# Optimizing a nanobody against the DUF6852 domain-containing protein from Saprospiraceae

The target was a DUF6852 domain-containing protein from Saprospiraceae; the sequence used may be one domain of it. The binder was a nanobody, and each chain was numbered sequentially as shown, not by an antibody scheme.

Target sequence: MIQLDQIVAVNSKDTLYKAVASKSNGLILEDLSTGINGFFSGRLYQISPLDSMGLYILGGTMPLKEVYEIFISKEAEIPIPIETATEEEMKLFFQTIIPDYDPYKVKHRDMKKCLRWYHQLKQFSLIKKEENVSE

Starting binder sequence: QVQLQESGGGLVQPGGSLRLSCAASGSLPIFYTMGWYRQTPGNQRELVATIDSFGNTDYADSLKGRFTISRENAENTVYLQMNSLKPEDTAIYYCKYDSLTRSGTFEDYWGQGTQVTVSS

Computed backbone of the complex, before any changes:
């Protein structure tokens, strides 16, 4: 189960936020770690909805929600690195878990960000494995 | 890009009511604010009311209690119910749509405006 519909990333910020109100030139965002609301101006920040983001793959882009579904499905077999893993560890991980990822377009910083967000989303219970889902 | 279709304006007697509507179509983002501003000749557009994609509303202080904004989720349409209309409410009413783009920037769109005339 993955809940990204109100989650945004803000450039220059390491943590994710939850959008709770929209204004004409910004959003009111809740810091997921502190629960504190604040106004984030579009003039000062680039605010990116996670639902609009994806990972470059050969021939296109995989939505981030789908990337994280794969992480969940394979986590018991393939440990998900933390963002401080080495660049080589990250490359091996992405080659293994998403064989079609585009190694020419996906940079080390993109891998770090993808992994950081995954662990944050798990920490805040926005990602969790379905226990008795039947397909 | 978003296209706006306004309707519901017209001529009304003082004390009367009108209901404006604004329908949005096109590529609609997840986060947005819709609402109305009004303008009289020689003046800048002033806020009337807004409603966002989360259901939060905002009103000009002088219009609270007389004007109500609402939204129909399935139609991507907002409504402005204007009651107890006064001659000073005569203006061009513009629908405005503000949104966060997929690239992380804010854009806005204005309707063409609809005339509301409250005459004795």
């Amino acid at each position: 189960m993955i809940q990204l519909d109100q989650i945004v990333a803000v450039n220059s910020k390491d943590t994710l936020y939850k959008a709770v109100a929209s204004k004409s030139n910004g959003l009111i965002l809740e810091d997921l770690s502190t629960g504190i609301n604040g106004f984030f101006s579009g003039r000062l920040y680039q605010i990116s909805p996670l639902d609009s983001m994806g990972l470059y793959i050969l021939g296109g882009t995989m939505p981030l929600k789908e990337v994280y579904e794969i992480f969940i499905s394979k986590e018991a077999e393939i440990p998900i690195p933390i963002e401080t893993a080495t660049e080589e560890e990250m490359k091996l991980f992405f080659q293994t878990i998403i064989p079609d990822y585009d190694p020419y377009k996906v940079k080390h910083r993109d891998m770090k960000k993808c992994l950081r967000w995954y662990h944050q989303l798990k920490q805040f219970s926005l990602i969790k494995k379905e226990e008795n889902v039947s397909e | 890009q978003v296209q706006l279709q306004e309707s519901g304006g017209g001529l009304v007697q003082p004390g009367g009511s009108l209901r404006l509507s604004c329908a949005a179509s096109g590529s609609l983002p997840i986060f947005y604010t819709m609402g109305w501003y009004r303008q009289t000749p020689g003046n800048q557009r002033e806020l009337v009311a807004t409603i966002d994609s989360f259901g939060n509303t905002d009103y000009a202080d002088s219009l609270k209690g007389r004007f109500t904004i609402s939204r129909e989720n399935a139609e991507n349409t907002v409504y402005l119910q204007m009651n107890s209309l006064k001659p000073e409410d005569t203006a061009i009413y513009y629908c405005k749509y503000d949104s966060l783009t997929r690239s992380g920037t804010f854009e806005d769109y204005w309707g063409q405006g609809t005339q509301v005339t409250v005459s004795s």

The site on the target combined strand residues (Val8, Ala19 to Lys23, Gly26, Leu27 and Ile47 to Pro49) with neighboring loops and the helical residues Asp51 and Ser52. It offered greasy patches, exposed backbone and some acidic side chains. In the starting model, the binder's Phe31 and Thr33 in CDR1, Asp52, Phe54 and Asn56 in CDR2, and a stretch of CDR3 from Asp98 to Phe106 all met this surface.

Everything below, structures and outcomes alike, was computed from predicted complexes and judged at the interface; nothing was measured. Each round tested one or two replacements in the working design, meaning the best design so far.

## 1. Phe106 to Ala

Phe106 sits in the binder's CDR3, where its ring lay against target residues Asn25, Gly26, Leu27 and Gly42. This round replaced it with alanine. The variant scored far below the working design, which was kept. Its predicted placement was too uncertain for new contacts to be read. Alanine probably left much of the space beside Leu27 unfilled.

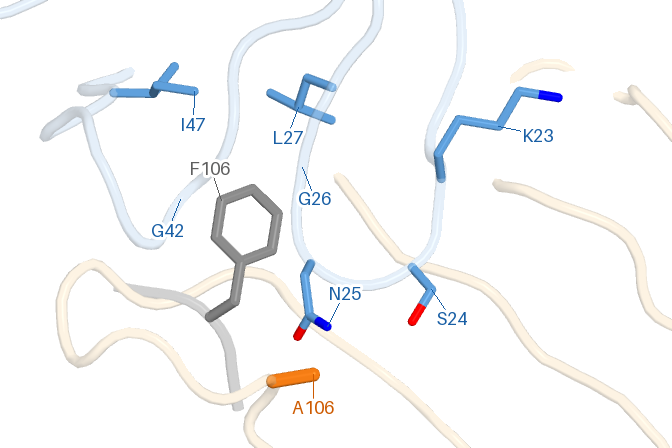
The close-up shows binder Phe106 (gray) and its replacement Ala (orange) near target residues Asn25, Gly26, Leu27 and Gly42 (blue). Dashes in these pictures mark polar contacts in a single prediction; only those that persist from model to model count as bonds in the text.

## 2. Phe106 to Tyr

The same CDR3 position, still Phe106 in the working design, was changed to tyrosine. This kept the aromatic ring that met the target's Asn25 to Leu27 stretch and Gly42, but added a hydroxyl group. The replacement was predicted to be harmful, though less severely than alanine, and phenylalanine stayed. No reliable contacts could be assigned to Tyr106. The added polar group may have suited this largely nonpolar contact poorly.

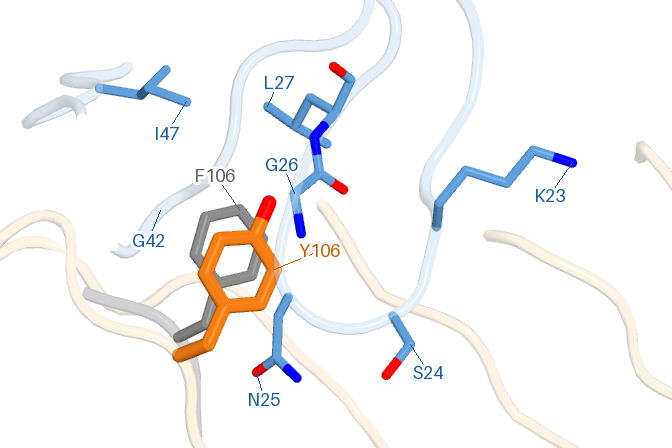
The close-up shows binder Phe106 to Tyr with target residues Asn25, Gly26, Leu27 and Gly42.

## 3. Phe31 to Val and Arg102 to Ser

Phe31, in the binder's CDR1, was packed among target residues Gln6, Val8, Ala19, Leu27 and Pro49. Arg102, in CDR3, rested on the target's Ser52. Valine and serine replaced them together. The pair underperformed in silico by a wide margin, so neither was carried forward. The model did not settle on a dependable interface. Both new side chains were smaller, which probably cost contact area, but the round could not divide the loss between them.

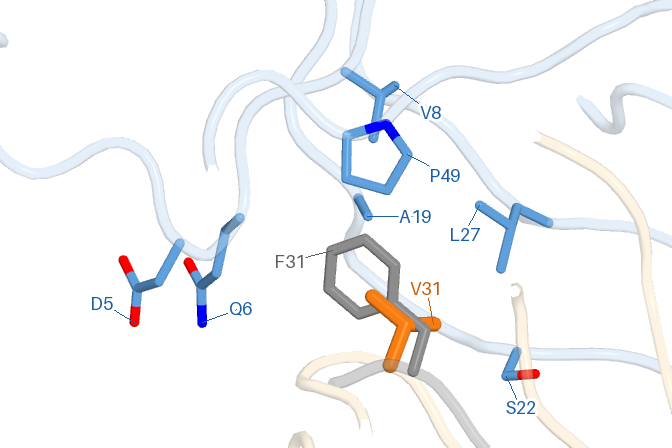
The close-up shows binder Phe31 to Val with target residues Gln6, Val8, Ala19, Leu27 and Pro49.

## 4. Phe31 to Val and Phe54 to Leu

Valine was tried again at binder position 31, this time alongside leucine at position 54. Phe54, in CDR2, covered target residues Gln6, Ala19, Val20 and Ala21, next to the area filled by Phe31. The double variant scored far below the working design, and both phenylalanines remained. The new side chains had no trustworthy predicted positions. Trading two aromatic rings for smaller aliphatic groups probably thinned the packing, though the share of each was unknown.

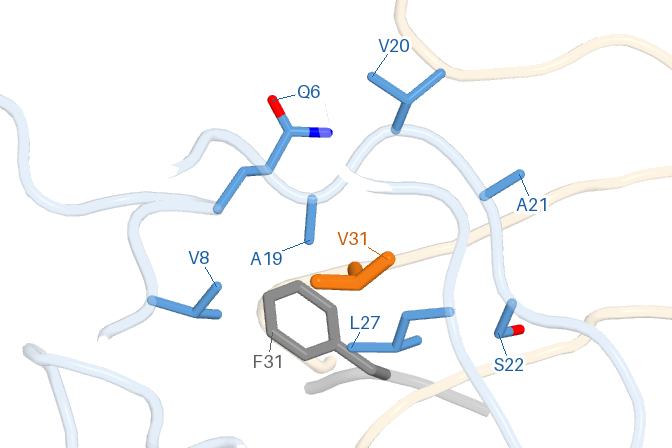
The close-up shows binder Phe31 to Val with target residues Gln6, Val8, Ala19 and Leu27.

## 5. Phe31 to Leu and Phe54 to Arg

Here the CDR1 residue Phe31 became leucine, and the CDR2 residue Phe54 became arginine. The original rings covered adjoining parts of the target, from Gln6 and Val8 across Ala19 to Ala21, with Phe31 also reaching Leu27 and Pro49. Together the replacements were predicted to be strongly harmful, and the working design did not change. Their contacts could not be modelled with confidence. A charged arginine was a doubtful match for the nonpolar residues under Phe54, but the effect of leucine was not separated from it.

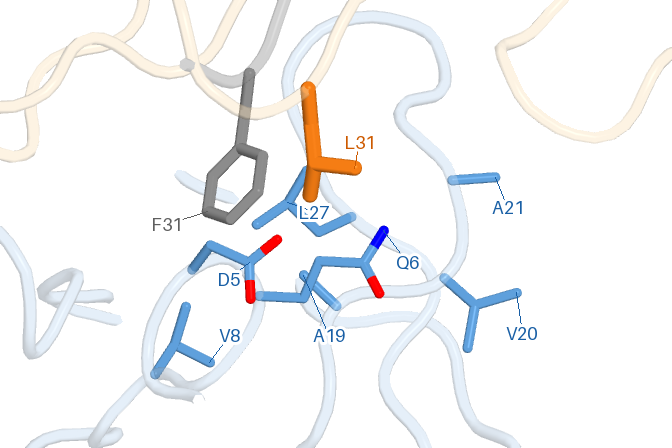
The close-up shows binder Phe31 to Leu with target residues Gln6, Val8, Ala19 and Leu27.

## 6. Phe54 to Asn and Phe106 to Ile

This round changed one aromatic residue in each of two binder loops. Phe54 in CDR2, which lay over target residues Gln6 and Ala19 to Ala21, became asparagine; Phe106 in CDR3, which met Asn25 to Leu27 and Gly42, became isoleucine. The combination fell far short of the working design and was dropped. The prediction gave no firm arrangement at either position. Losing both rings, one of them to a small polar group, plausibly weakened the nonpolar contact.

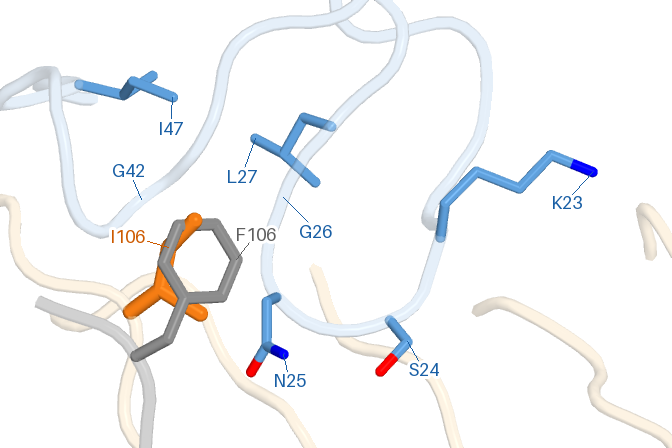
The close-up shows binder Phe106 to Ile with target residues Asn25, Gly26, Leu27 and Gly42.

## 7. Phe106 to Leu

Leucine was next at binder position 106, by itself. The phenylalanine it replaced in CDR3 touched target residues Asn25, Gly26, Leu27 and Gly42. Despite keeping a nonpolar side chain, the variant scored far below the working design, which kept Phe106. Its interface could not be resolved reliably. With alanine and tyrosine also unfavorable when tested alone, the likely need was for a side chain both aromatic and nonpolar.

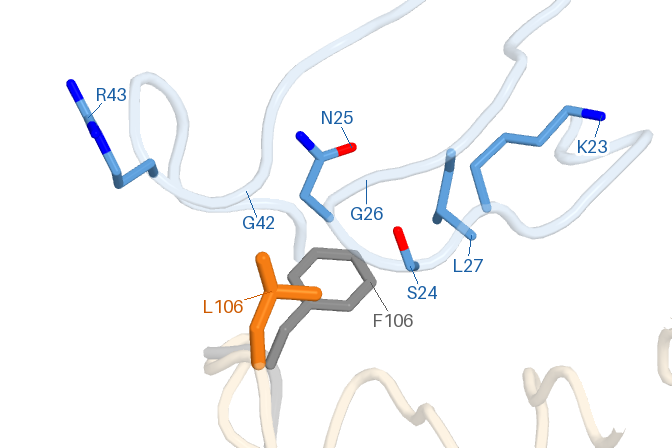
The close-up shows binder Phe106 to Leu with target residues Asn25, Gly26, Leu27 and Gly42.

## 8. Tyr32 to His and Asp52 to Asn

Both replacements lay near the target's Ser22. The binder's Tyr32, in CDR1, only grazed that serine, while Asp52, in CDR2, packed against it and hydrogen-bonded to its backbone through the side chain. They became histidine and asparagine. This pair underperformed in silico by a large margin and went no further. No contact of the new residues could be trusted. Asparagine removed the negative charge of Asp52, but the histidine change prevented any firm assignment of cause.

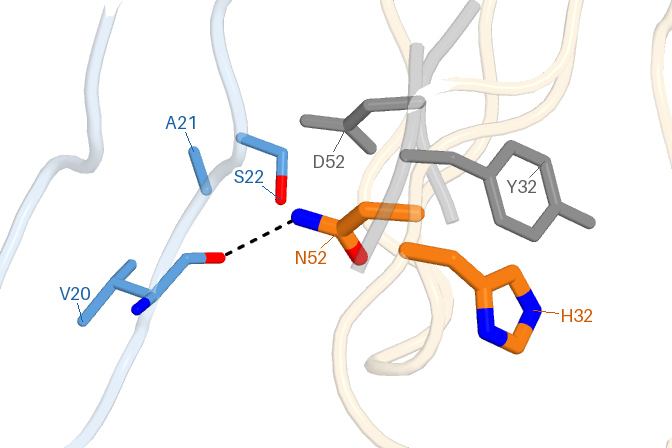
The close-up shows binder Tyr32 to His and Asp52 to Asn with target residues Val20, Ala21 and Ser22.

## 9. Tyr32 to Trp and Asp52 to Ser

The same two binder positions were revisited, with Tyr32 becoming tryptophan and Asp52 becoming serine. As before, Tyr32 made only slight contact with the target's Ser22, and Asp52 both packed on it and bonded to its backbone. The pair was predicted to be harmless: it scored level with the working design but was not adopted. Trp32 still only brushed Ser22, and Ser52 kept the packing but lost the hydrogen bond. Asn56 shifted its side-chain bond from the backbone of Val20 to that of Ser22, which may have offset the loss.

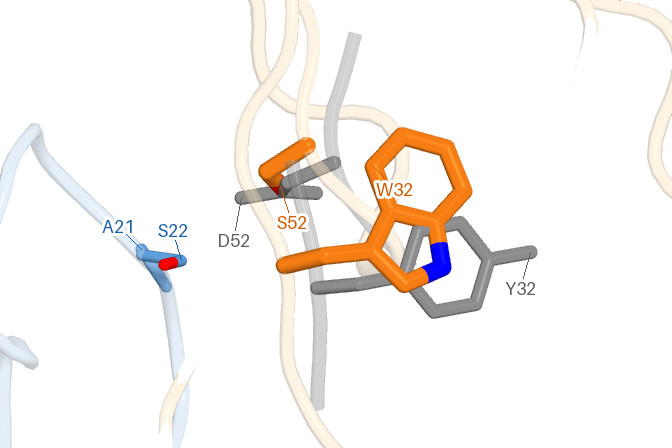
The close-up shows binder Tyr32 to Trp and Asp52 to Ser with target residues Ala21 and Ser22.

## 10. Asn56 to Phe and Gly104 to Arg

In the binder's CDR2, the Asn56 side chain hydrogen-bonded to the backbone of target Val20. Gly104, in CDR3, lay close to Tyr45, Gln46 and Ile47 with only light contact. Phenylalanine and arginine took their places. The result was far below the working design, so both original residues stayed. No settled interface emerged. Phenylalanine could not replace the side-chain hydrogen bond, and arginine was much bulkier than glycine; either may have contributed.

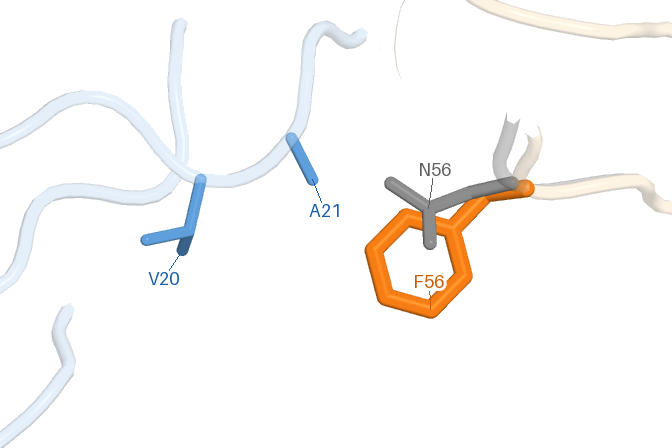
The close-up shows binder Asn56 to Phe, laid onto the earlier design's pose, with target residues Val20 and Ala21.

## 11. Thr33 to Asp and Asp52 to Ser

Thr33, in the binder's CDR1, hydrogen-bonded through its side chain to both the backbone and the side chain of target Ser22. Asp52 bonded to the same backbone from CDR2. This round placed aspartate at 33 and serine at 52. The variant was predicted to be very harmful, and the working design stood. Its contacts were too uncertain to interpret. Serine at 52 had been tolerated beside Trp32, so the charged Asp33 was the likelier problem, though no single replacement confirmed this.

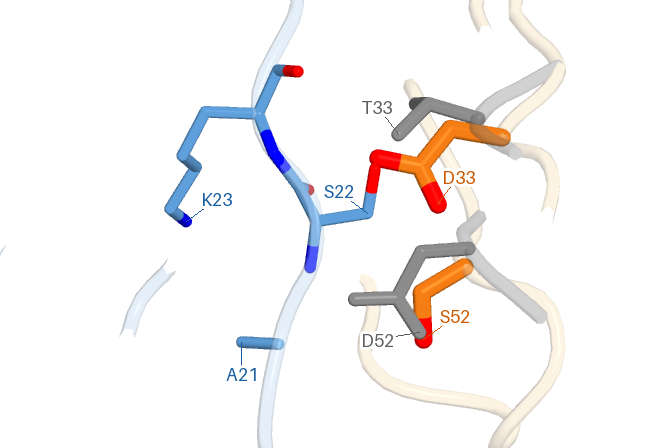
The close-up shows binder Thr33 to Asp and Asp52 to Ser, laid onto the earlier design's pose, with target residues Ala21, Ser22 and Lys23.

## 12. Thr33 to Leu

Position 33 was tested alone, with leucine replacing the threonine that hydrogen-bonded to the target's Ser22. The variant outperformed the working design in silico, and Leu33 was carried forward. Its side chain gave up those hydrogen bonds and packed on Ser22 and Lys23 instead, while the backbone of the binder's Tyr32 formed a new bond to Ser22. The larger nonpolar side chain probably gave broader cover here, outweighing the lost polar contacts.

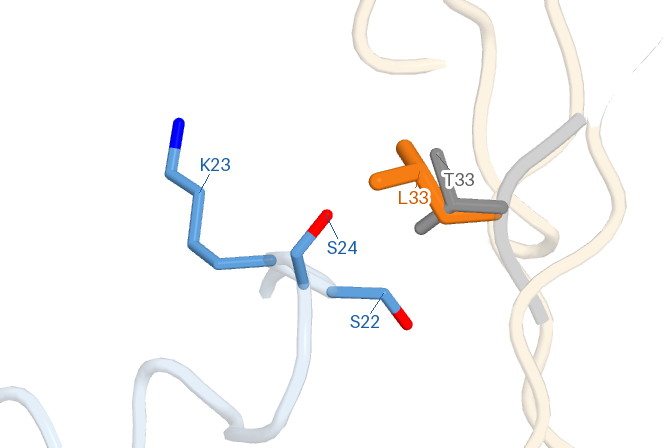
The close-up shows binder Thr33 to Leu with target residues Ser22, Lys23 and Ser24.

## 13. Pro29 to Gly and Ile30 to Lys

With Leu33 in place, two neighboring CDR1 residues were replaced. Pro29 had no steady contact with the target, and Ile30 made only passing contact with Asp5 and Asp51. They became glycine and lysine. Together they scored above the working design, and both were kept. Lys30 formed a salt bridge with target Asp51 and a side-chain hydrogen bond to the backbone of Asp5. The binder's Asp98 also gained a bond to the backbone of Asn25. Lysine's positive charge suited this acidic edge, but the contribution of Gly29, still without steady contact, was not isolated.

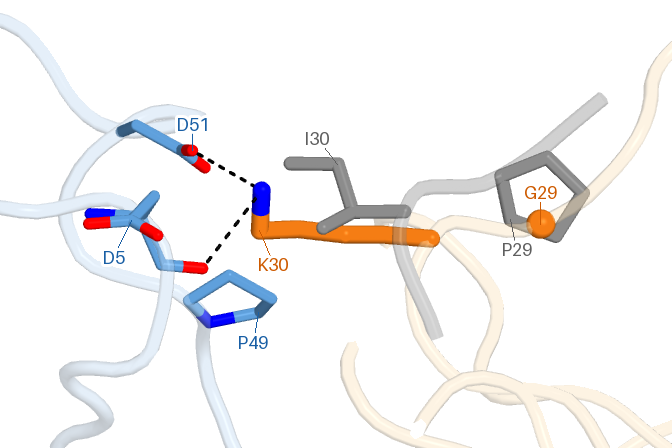
The close-up shows binder Pro29 to Gly and Ile30 to Lys with target residues Asp5, Pro49 and Asp51.

## 14. Asn56 to Leu and Phe106 to Leu

Leucine was placed at two binder positions at once. Asn56 in CDR2 bonded through its side chain to the backbone of target Val20, while Phe106 in CDR3 now touched Ile47 as well as Asn25 to Leu27 and Gly42. The pair scored far below the working design and was set aside. Leu56 packed on Ala21 without the hydrogen bond, and Leu106 retained contact only with Asn25. The smaller, non-aromatic Leu106 probably accounted for part of the loss, as the same change alone had been harmful in round 7; the effect of Leu56 remained unclear.

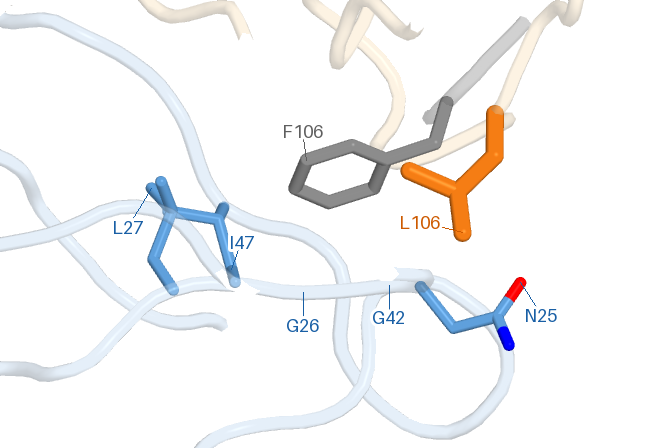
The close-up shows binder Phe106 to Leu with target residues Asn25, Gly26, Leu27, Gly42 and Ile47.

## 15. Leu33 to Ile

Leu33, the CDR1 residue adopted in round 12, packed on target Ser22 and Lys23. Here it was exchanged for isoleucine, a side chain of equal size but different branching. The replacement was predicted to be highly harmful, and Leu33 stayed. Ile33 touched the same target residues, yet Ser103 in CDR3 lost its backbone hydrogen bond to Gln46, and Lys30 moved from packing on Asp5 to packing on Pro49. These shifts did not fully explain so large a drop.

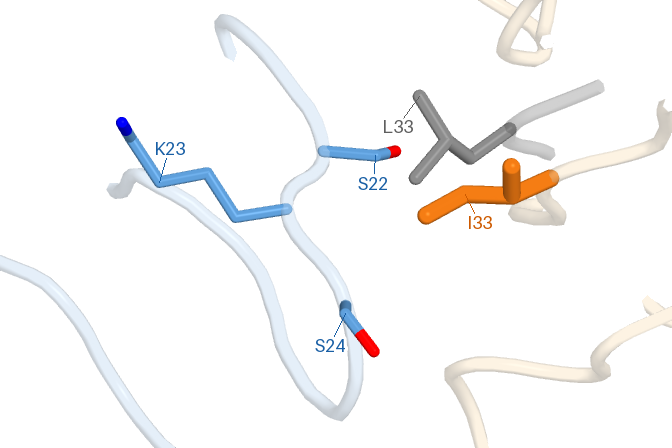
The close-up shows binder Leu33 to Ile with target residues Ser22, Lys23 and Ser24.

## 16. Leu33 to Thr and Phe54 to Leu

This round returned binder position 33 to threonine and put leucine at position 54. Leu33 packed on the target's Ser22 and Lys23; Phe54 covered Gln6 and Ala19 to Ala21. The double variant scored below the working design, so both residues were retained. Thr33 regained its hydrogen bonds to Ser22, but the backbone bond from Tyr32 disappeared. Leu54 touched the same residues as Phe54. Losing the larger nonpolar side chain at 33 probably mattered, in line with round 12, while the cost of Leu54 could not be separated.

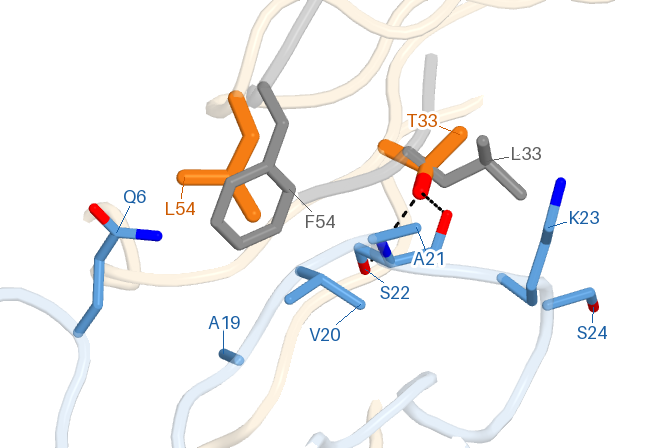
The close-up shows binder Leu33 to Thr and Phe54 to Leu with target residues Gln6, Ala19, Val20, Ala21, Ser22 and Lys23.

## 17. Leu100 to Asn

Leu100, in the binder's CDR3, packed on target Ile47 and Pro49. Asparagine replaced it, exchanging a nonpolar side chain for a polar one. The two designs came out level, making the replacement harmless by prediction, and Leu100 was retained. Asn100 lost the packing but formed a side-chain hydrogen bond to the backbone of Ile47, while Lys30 gained contact with Pro49. The new polar contact may have compensated for the lost nonpolar one.

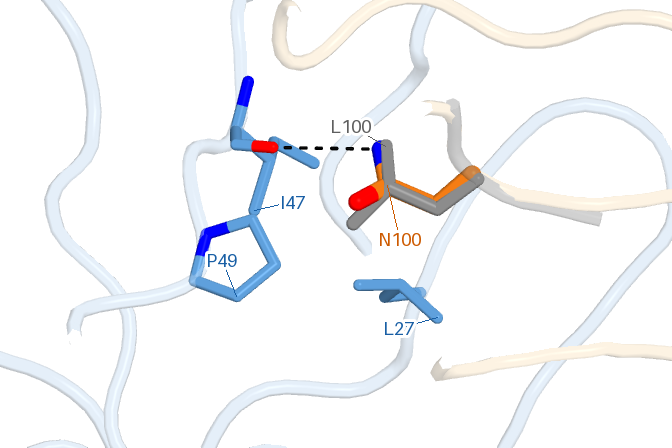
The close-up shows binder Leu100 to Asn with target residues Leu27, Ile47 and Pro49.

## 18. Tyr32 to Ser and Phe54 to Trp

The last round combined a CDR1 and a CDR2 replacement. Tyr32 hydrogen-bonded to target Ser22 through its backbone, and Phe54 packed on Gln6, Ala19, Val20 and Ala21. They became serine and tryptophan. The pair outperformed the working design in silico and was adopted. Ser32 barely met Ser22, but the backbone of neighboring Phe31 now bonded to it. Trp54 covered Ala19 to Ala21 without Gln6, and Asn56 lost its bond to Val20. Tryptophan's large aromatic surface probably suited the small nonpolar residues beneath it, though Ser32 may also have helped.

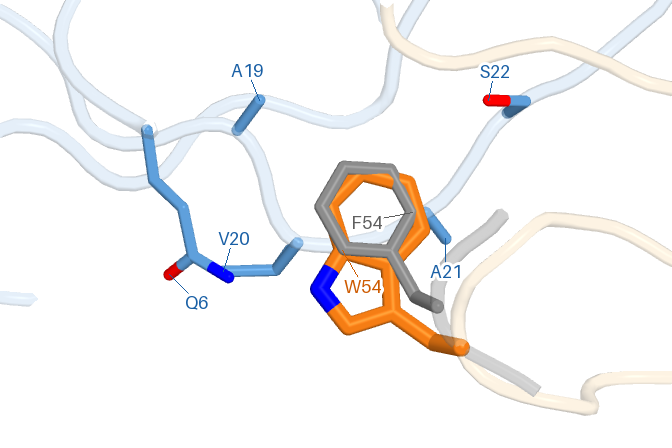
The close-up shows binder Phe54 to Trp with target residues Gln6, Ala19, Val20, Ala21 and Ser22.

## The final design

The best design overall was the one from round 18. It carried Pro29 to Gly, Ile30 to Lys, Tyr32 to Ser, Thr33 to Leu and Phe54 to Trp, and it scored far above the starting design in silico.

Final binder sequence: QVQLQESGGGLVQPGGSLRLSCAASGSLGKFSLMGWYRQTPGNQRELVATIDSWGNTDYADSLKGRFTISRENAENTVYLQMNSLKPEDTAIYYCKYDSLTRSGTFEDYWGQGTQVTVSS

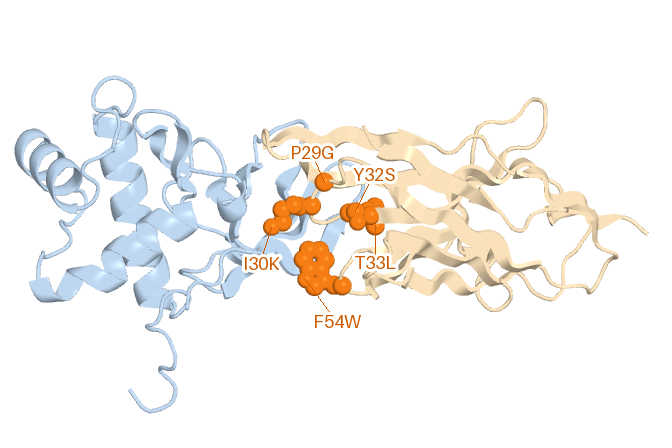
The whole final complex is shown with the target in pale blue, the binder in pale orange, and the side chains that differ from the start as orange spheres.

## What this target wants from a binder

The predictions favored a nonpolar core with polar contacts around it. Binder position 106 had the clearest requirement: phenylalanine, against the target's Asn25 to Leu27, Gly42 and Ile47. Alanine, leucine and tyrosine were each unfavorable alone. Phe31 also appeared worth keeping in its pocket around Val8, Ala19 and Leu27, but valine and leucine were tested there only alongside other changes.

At position 54, a broad aromatic side chain looked best over Ala19 to Ala21. Tryptophan appeared in the best design, though it arrived with Ser32, and the arginine, asparagine and leucine variants all carried second replacements. Position 33 favored leucine specifically over Ser22 and Lys23: threonine was weaker by prediction, isoleucine was much worse, and aspartate fared badly in a pair.

Near Asp5 and Asp51, a positively charged side chain such as Lys30 was a good match, with the caveat that Gly29 came with it. Position 100 was more forgiving, accepting either nonpolar packing or a hydrogen bond to the backbone of Ile47. Asp52 was best left alone, although serine was tolerated in one pairing. The evidence at Asn56 and Gly104 was less certain, but bulky replacements there only appeared in variants that scored poorly. Overall, the predictions advised against shrinking the aromatic contacts or placing charge over the nonpolar surface.